The target was a MoaF-like domain-containing protein from Acetobacteroides.

Target sequence: MKVLHLLIGVVLVGTISCQQQKKGEDRIVVTSEESSDSTRVIGKRLRLTYPEYTVFESFKSDSTITWTSVNIDGEREEGSESISYFLVEDNIHFVGWITANGDVVSQVLDTKGMKVYTVVSKPSGVNKSVKRKGEVLSGTIKFLK

Starting antibody Fv, numbered sequentially along each chain: VH: QVQLQQSGPELVRPGASVKMSCKASGYTSTDYFMHWVKQRPGQALEWIGMIKPSNDKVTLNQKFRGKATLNVDKSSNTAYMQLSSLTSEDSAVYYCARGSGRKKYWGQGTTLTVSS VL: DIQMTQSPASLSASVGETVTITCRASENMIGILTWYQQKQGKSPQLLVYNIEFRQEGVPSRFSGSGSGTQFSLKINSLQPEDFGGYFCQHLFGSDNTFGGGTKLEVK

In silico complex, binder last:
């Protein structure tokens, strides 16, 4: 329906978390029956392989991930994030967070196609006349053990 | 079009030191590391270390600690490697390598011959 | 440190054949794995970075794959220009190692 963007953007502010857990429990049961192909990410570790780096994400809950990244030079970073998580459809997971540096990260995990799509929007820095810069990344998913 | 031009061949005596260079040209960010790699004739590649020009951060293979020193001159976009206390085991071709976007560029190599 | 065991060390094949070169890590890999081609007397050339991504200009007959401890470079339908040396590399901080290499020779 035309409400998909509304469910992601507007409804998340209201009672969506409760709706996704309470009303979604009945609908999740129906969705789970329909979603023989669905794959859960909560409680799992994922390897996300992008062209220029690899990220390991551990979904501790629907509100917390930890991650480790390694770039093409072998340089590593790690962190923990408070996330917004939304199951769009059985195989389509939408995850968002804001880093301490103010980067906005939007990530779509397609667990049927085993593909990840991530947009990172960075602050404009000191030049306030320049809009935020977005970077689009796409890669593959592997579930770890 | 990024190119890495390395300094010419070196013939040196055991116990000496040598300094070789790798100049990058083209549109190259300073956010990528410059890597240094050793290859003796007929042998596999051996990673020496890397240096990030933007902050001079150096990461070395433990085998090369005390042997190799990495530096960069950002104004000339040139990386340097010094090898000290040379022995015949240091005779090799030495490469620099650096990424730019989704590409990786290698220099042509610098041949070092350590001979008495 | 992770050790990379590359196999086979030497491989003979004919034009048109399909070959697979393997790198095995001593433990589950947590870094970047990259494949290079090196012709005799030349510097290495990047083929596939980070397991599966071909560098621009690399023919589609080259493909990389793998996870955990086992990684492969596959070359479908060998061409005359494909004979030469091949190396994998694992990159993770100061834990940066090359495989021992594979010499691909014409039969």
């Amino acid at each position: 329906m035309k409400v998909l963007h509304l469910l992601i953007g507007v409804v998340l502010v209201g009672t969506i978390s409760c709706q996704q857990q309470k009303k979604g429990e009945d609908r999740i049961v129906v969705t789970s029956e329909e979603s023989s192909d669905s794959t859960r990410v909560i409680g799992k570790r994922l390897r996300l392989t992008y062209p220029e780096y690899t990220v390991f994400e551990s979904f501790k809950s629907d509100s917390t991930i930890t991650w480790t990244s390694v770039n093409i030079d072998g340089e590593r970073e790690e962190g923990s994030e408070s996330i917004s998580y939304f199951l769009v459809e059985d195989n389509i997971h939408f995850v968002g967070w804001i880093t301490a540096n103010g980067d906005v990260v939007s990530q779509v995990l397609d667990t049927k196609g085993m593909k990840v799509y991530t947009v990172v929007s960075k602050p404009s820095g000191v030049n306030k006349s320049v809009k935020r810069k977005g970077e689009v990344l796409s890669g593959t998913i592997k579930f770890l053990k | 079009q990024v190119q890495l031009q390395q300094s010419g061949p070196e013939l040196v005596r055991p116990g000496a030191s040598v300094k070789m260079s790798c100049k990058a040209s083209g549109y190259t960010s300073t956010d990528y590391f410059m890597h240094w790699v050793k290859q003796r004739p007929g042998q596999a590649l051996e990673w020496i270390g890397m240096i990030k020009p933007s902050n001079d951060k150096v990461t070395l293979n433990q085998k090369f600690r005390g042997k190799a020193t990495l530096n960069v001159d950002k104004s000339s976009n040139t990386a340097y490697m010094q090898l000290s206390s040379l022995t015949s085991e240091d005779s090799a071709v030495y490469y620099c390598a650096r990424g730019s976007g989704r590409k990786k560029y290698w220099g042509q190599g610098t041949t070092l011959t350590v001979s008495s | 440190d992770i050790q990379m065991t590359q196999s086979p060390a030497s491989l003979s094949a004919s034009v048109g054949e399909t070959v697979t070169i393997t790198c095995r890590a001593s433990e589950n890999m947590i870094g970047i794995l990259t494949w290079y081609q090196q012709k005799q007397g030349k510097s290495p050339q990047l083929l596939v970075y980070n397991i599966e991504f071909r560098q621009e200009g690399v023919p589609s007959r080259f493909s990389g794959s793998g996870s955990g401890t086992q990684f492969s470079l596959k070359i479908n339908s060998l061409q005359p220009e494909d004979f030469g040396g091949y190396f994998c590399q694992h990159l993770f901080g100061s834990d940066n190692t090359f495989g021992g290499g594979t010499k691909l020779e014409v039969k």

All structures and effects on binding came from a prediction model, and none was measured.

## Mutant 1

Engineered into the starting design, VL G31D and I51H were predicted to loosen binding. VL Gly31 (CDR-L1) had only grazed target Val70, and VL Ile51 (CDR-L2) target Arg47. Both replacements hydrogen-bonded to Arg47, the aspartate through its backbone, and the histidine also packed against it. These added contacts did not explain the decline, and both changes were dropped.

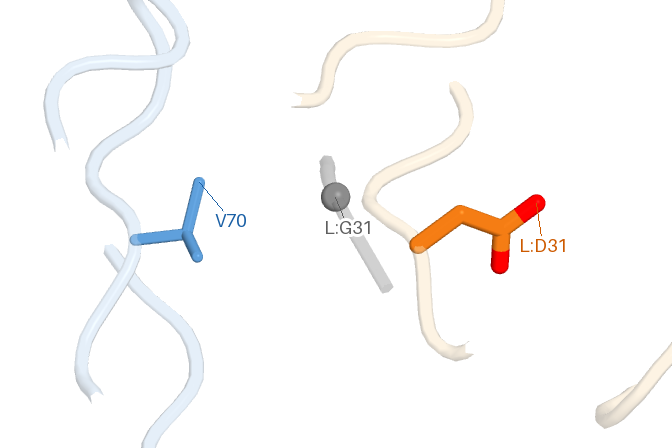
VL G31D is shown with target Val70, with the old side chain in gray, the new one in orange and the target in blue. Each close-up shows one of several predicted models, with close polar atoms joined by dashes; a bond that most other predictions lack is treated as absent in the text.

## Mutant 2

The VH K57R and R102K variant was thought to be about as able to bind as the starting design. VH Lys57 (CDR-H2) had formed a salt bridge with target Glu75, whereas arginine found no lasting partner. In CDR-H3, VH Arg102 had rested against target Pro51 and Glu52, while lysine only brushed Glu52. Neither original contact seemed essential, and the starting design remained the current lead.

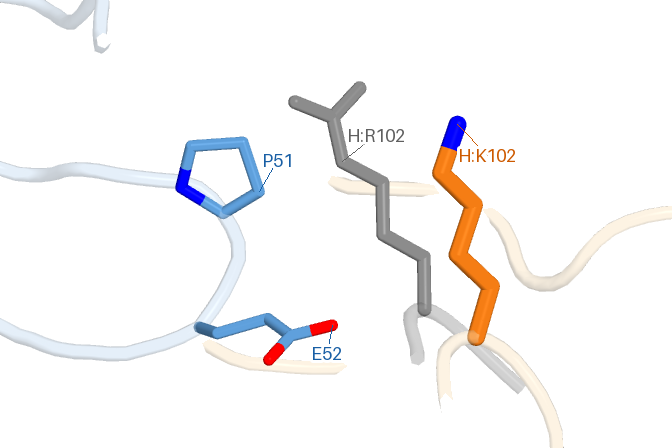
VH R102K is shown with target Pro51 and Glu52.

## Mutant 3

VL G93S was expected to leave affinity intact. This CDR-L3 position hydrogen-bonded to target Gly74 backbone to backbone, which probably explained why serine served as well as glycine. VL Ile30 also gained contact with target Phe56, without evident benefit. The change was not kept.

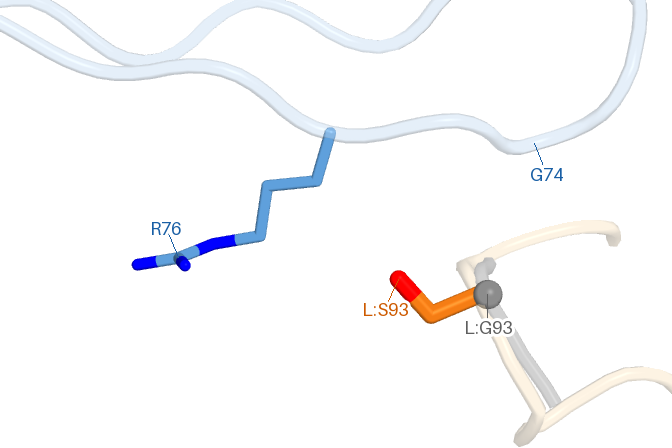
VL G93S is shown with target Gly74 and Arg76.

## Mutant 4

With VL I51M and L91W, the binder was predicted to bind far less avidly. VL Ile51 had scarcely reached target Arg47, while VL Leu91 (CDR-L3) had packed against target Asp73. The mutant could not be placed reliably on the target, so its contacts were unknown. The bulky tryptophan may have crowded the target loop around Asp73, but the methionine could not be ruled out. Both were discarded.

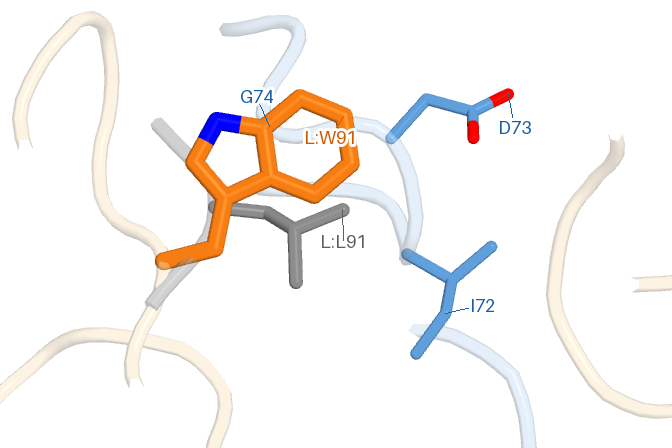
VL L91W is shown with target Ile72, Asp73 and Gly74.

## Mutant 5

In this model, VH G99Y appeared to leave the binder better at binding the target. Glycine at this CDR-H3 position had made no stable contact, whereas tyrosine packed against target Ile72. VH Arg102 also gained a salt bridge to target Glu52. Covering a hydrophobic loop residue with a side chain, where there had been none, plausibly drove the gain. This mutant became the current lead.

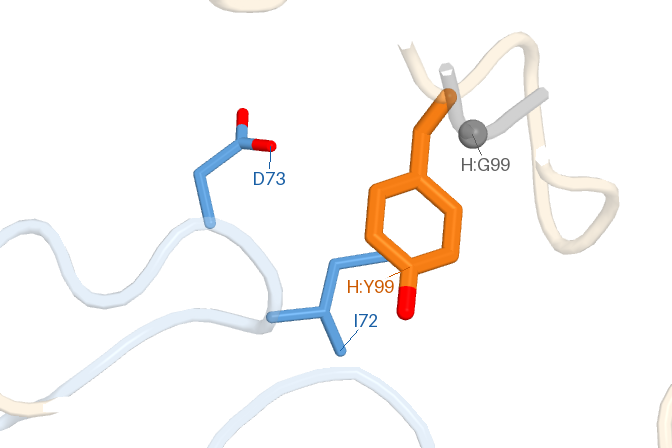
VH G99Y is shown with target Ile72 and Asp73.

## Mutant 6

VH H35R and VL F53Y were assessed together, and the predicted verdict was neutral. VH His35 (CDR-H1) had hydrogen-bonded to and packed against target Asp73; arginine formed a salt bridge with it and bonded to its backbone. In CDR-L2, tyrosine kept the phenylalanine's packing on target Tyr50 and Pro51, and added packing and a hydrogen bond to the backbone of target Thr49.

Elsewhere, VH Tyr32 reached target Asp73 and the VL Gly66 backbone bonded to target Arg47, but VH Lys57 lost its salt bridge to target Glu75. The gains and losses may have offset each other, and neither change was kept.

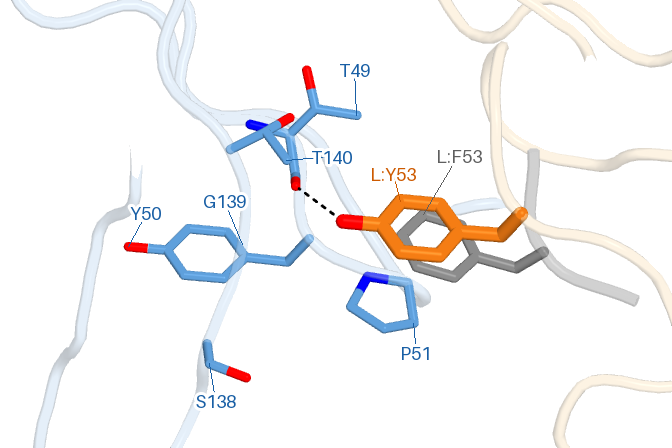
VL F53Y is shown with target Thr49, Tyr50, Pro51 and Ser138 to Thr140.

## Mutant 7

Introduced into the current lead, VH Y32R and VL I32V were predicted to tighten binding. VH Tyr32 (CDR-H1) had only skimmed target Glu52 and Asp73, whereas arginine formed a salt bridge with Glu52 and lay against target Ile72. In CDR-L1, the smaller valine held on to target Val70 and Ile72 but gave up Tyr53 and Asn71. A positive charge beside two acidic residues was the likelier source of the gain, although the changes were not tested apart. Both were carried forward.

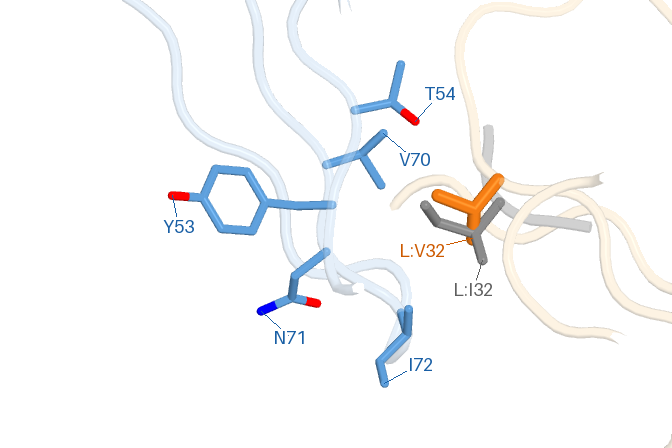
VL I32V is shown with target Tyr53, Thr54, Val70, Asn71 and Ile72.

## Mutant 8

The variant with VH D31G and Y99H plus VL Y49N and F92I was thought to bind about as well as the current lead. VH position 31 went from no stable contact to a faint one with target Asp73, and VH His99 still packed on target Ile72. VL framework position 49 traded packing on target Pro51 for a hydrogen bond to its backbone. In CDR-L3, VL Ile92 covered target Val70 and Arg76 as phenylalanine had.

The VL Gly31 backbone also bonded to target Thr54, and VL Val32 reached target Asn71. Largely the same surface stayed covered, which may have explained the tolerance. None of the changes was kept.

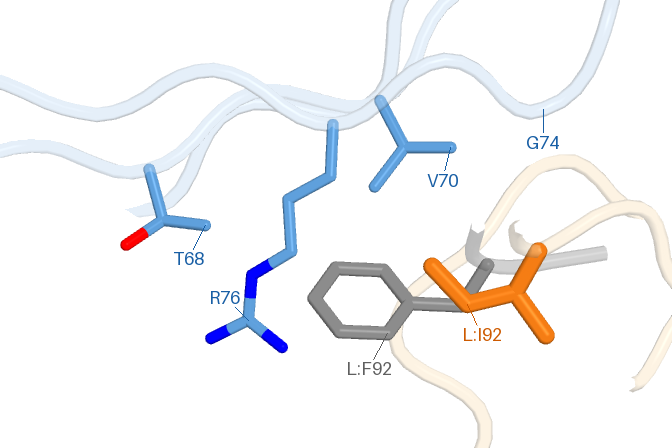
VL F92I is shown with target Thr68, Val70, Gly74 and Arg76.

## Mutant 9

Together, VL V32L, Y49K, E52K and N96Q were expected to raise affinity. VL Leu32 extended the valine's contacts with target Val70 and Ile72 to Glu52, Tyr53 and Asn71. VL Lys49 still packed on target Pro51 and added a salt bridge to target Glu52. In CDR-L2, VL Lys52 hydrogen-bonded to target Thr140, which glutamate had hardly reached in the current lead. In CDR-L3, VL Gln96 bonded to the backbone of target Asp73, where the shorter asparagine had made no stable contact.

VH Tyr99 gained packing and a hydrogen bond with target Glu52, and the VL Gly31 backbone bonded to target Thr54. Meanwhile, VH Arg32 let go of target Glu52 and Ile72, and VH Phe33 lost a backbone bond to target Asp73. Fuller packing and more positive charge plausibly suited this acidic surface, but no single change could be credited. All four entered the current lead.

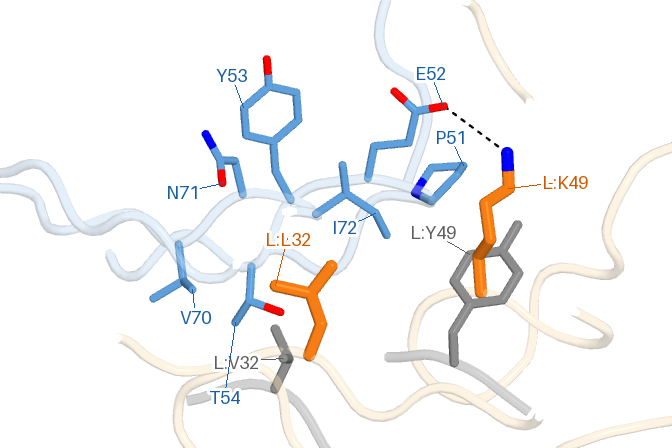
VL V32L and Y49K are shown with target Pro51 to Thr54 and Val70 to Ile72.

## Mutant 10

With VH Y99T, the binder was predicted to bind much as before. Threonine lost the tyrosine's packing and hydrogen bond with target Glu52 but still rested on target Ile72. This suggested that Ile72 was the partner that mattered here. Tyrosine was retained.

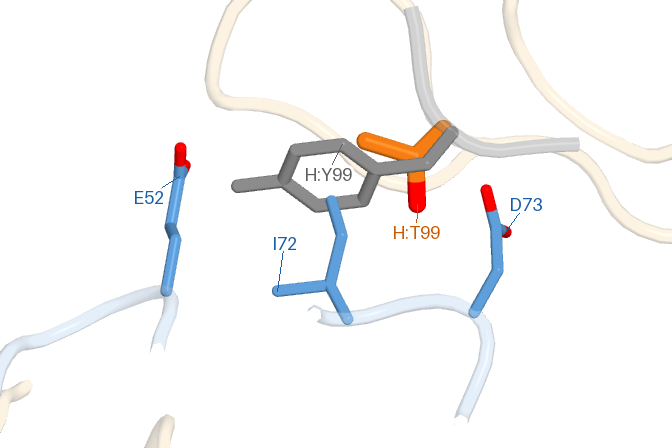
VH Y99T is shown with target Glu52, Ile72 and Asp73.

## Mutant 11

In the model, VL N50E appeared to leave the binder far worse at binding. VL Asn50 (CDR-L2) had hydrogen-bonded to target Thr54 and to the backbones of target Tyr50 and Tyr53. Glutamate made only glancing contacts along this stretch. VH Tyr99 lost target Glu52, and the VL Gly31 backbone switched from target Thr54 to Arg47. New packing by VL Leu91 on target Gly74 and VL Phe92 on target Thr68 did not compensate.

Asparagine's short amide can both donate and accept hydrogen bonds, while the longer, negative glutamate normally only accepts them. Losing that network probably caused the decline, and the change was discarded.

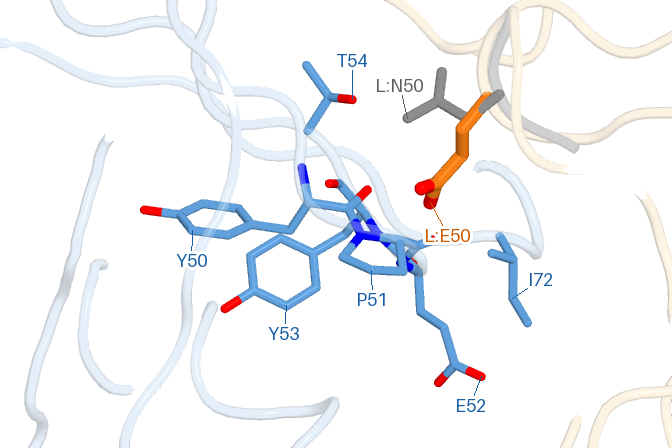
VL N50E is shown with target Tyr50 to Thr54 and Ile72, with the old binder laid onto the new pose.

## Mutant 12

VH H35K and K52Y were assessed with VL K49Y and Q96L, and the predicted verdict was a loss. VH Lys35 kept packing on target Asp73, bonded to its backbone and added a salt bridge. However, VH Tyr52 (CDR-H2) lost the salt bridge to target Glu75, and VL Tyr49 lost the one to target Glu52, keeping only Pro51. VL Leu96 could not reproduce glutamine's bond to the target Asp73 backbone.

VH Arg32 moved from target Asp73 back to Glu52 and Ile72, and VH Phe33 regained its backbone bond to Asp73. VH Met50 lost contact with Asp73, and VH Tyr99 its bond to Glu52. Removing several polar partners of the acidic residues probably outweighed the gains, though no one change was isolated. None was kept.

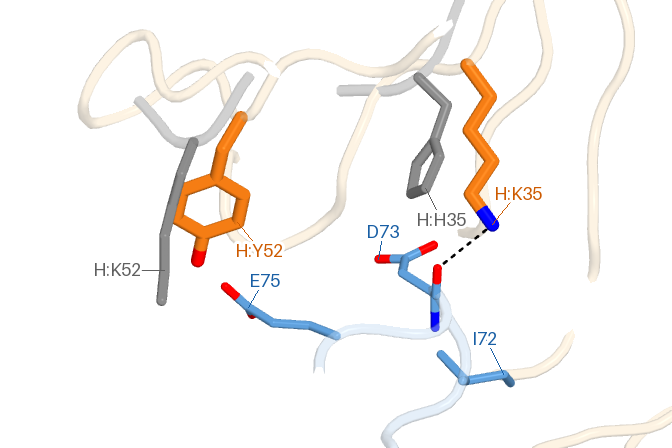
VH H35K and K52Y are shown with target Ile72, Asp73 and Glu75.

## Mutant 13

Engineered into the current lead, VH F33M with VL G31Q, T34M and N50S was predicted to loosen binding greatly. VH Met33 (CDR-H1) still packed on target Asp73 and Glu75 and added a backbone bond to Asp73. In CDR-L1, VL Gln31 kept its backbone bond to target Thr54 and reached Phe56 and Val70, while VL Met34 packed on target Ile72, which threonine had only grazed. VL Ser50 bonded to the backbones of target Tyr50 and Pro51 but lost asparagine's bonds to Tyr53 and Thr54.

Other contacts shifted too, including the loss of VH Tyr99 from target Glu52 and VL Ile30 from target Phe56. Given mutant 11, replacing VL Asn50 was the main suspect, though unproven here. All four changes were dropped.

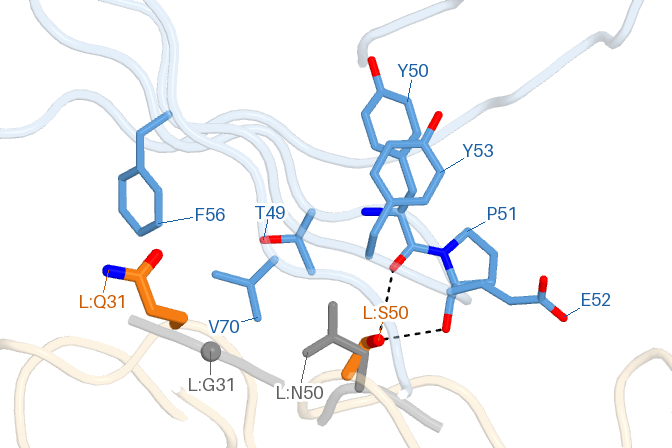
VL N50S and G31Q are shown with target Thr49 to Tyr53, Phe56 and Val70.

## Mutant 14

The VH F33I and VL F92Y variant was thought to be about as able to bind as the current lead. VH Ile33 preserved packing on target Asp73 and Glu75. VL Tyr92 still covered target Val70 and Arg76, and added a hydrogen bond to Arg76. VL Leu32 and Lys49 gained packing on target Thr54 and Ile72, respectively, while VH Met50 lost target Asp73 and VH Tyr99 lost target Glu52. Both changed positions seemed to need coverage more than a particular side chain. Neither change was kept.

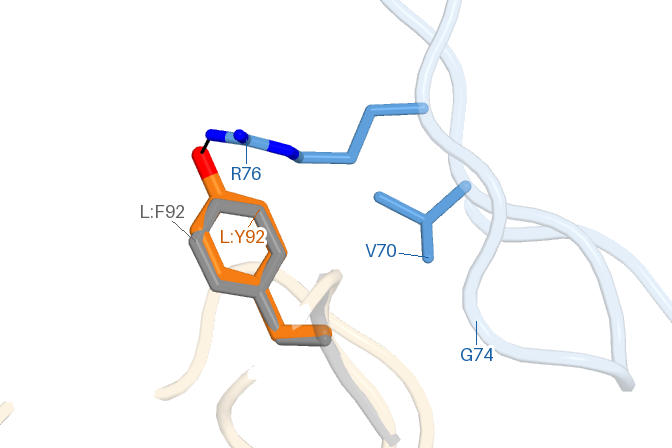
VL F92Y is shown with target Val70, Gly74 and Arg76.

## Mutant 15

VH Y99V was expected to leave affinity essentially unchanged. Like threonine, valine gave up target Glu52 but packed on target Ile72, again suggesting that a modest side chain sufficed. The current lead stood.

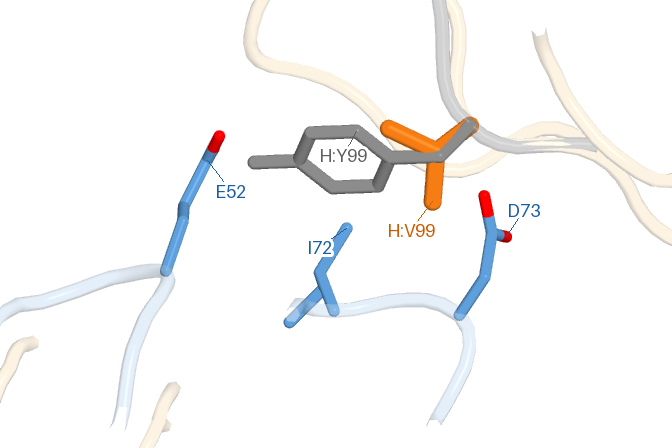
VH Y99V is shown with target Glu52, Ile72 and Asp73.

## Final design

The best design was mutant 9, which carried VH Y32R and G99Y with VL I32L, Y49K, E52K and N96Q. It was predicted to bind far better than the starting design, and its interface was modelled with confidence.

Final sequences: VH: QVQLQQSGPELVRPGASVKMSCKASGYTSTDRFMHWVKQRPGQALEWIGMIKPSNDKVTLNQKFRGKATLNVDKSSNTAYMQLSSLTSEDSAVYYCARYSGRKKYWGQGTTLTVSS VL: DIQMTQSPASLSASVGETVTITCRASENMIGLLTWYQQKQGKSPQLLVKNIKFRQEGVPSRFSGSGSGTQFSLKINSLQPEDFGGYFCQHLFGSDQTFGGGTKLEVK

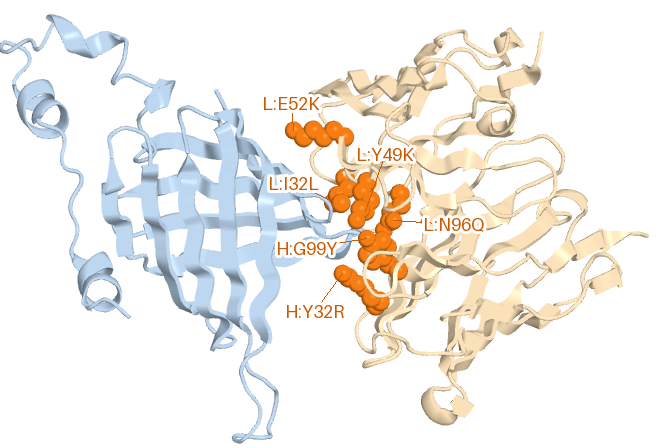
The whole final complex is shown with the target in pale blue, the binder in pale orange and side chains that differ from the start as orange spheres.

## What the target wanted

The predictions favored a binder that gripped two target loops, Pro51–Glu52 and Ile72–Asp73, along with their flanking strands. The clearest requirement was asparagine at VL 50, bonding to target Tyr50, Tyr53 and Thr54. Target Ile72 was best covered by a side chain at VH 99, where tyrosine, threonine and valine served alike, with leucines at VL 32 and 91 also packing against it. Hydrophobic or aromatic residues suited VH 33 over target Asp73 and Glu75, VL 53 over target Pro51, and VL 92 over target Val70 and Arg76.

The acidic residues favored positive charges and hydrogen-bond donors, although this evidence came from combined changes. VL Lys49 paired with target Glu52, VH Lys52 with target Glu75, and VH Arg32, VH His35 and VL Gln96 with target Asp73.

The predictions argued against replacing VL Asn50 or stripping several of those polar partners at once. They also disfavored the pairs VL L91W with I51M and VL G31D with I51H. Extra hydrogen bonds at the edges, to target Arg47, Thr49 or Arg76, came with no predicted gain.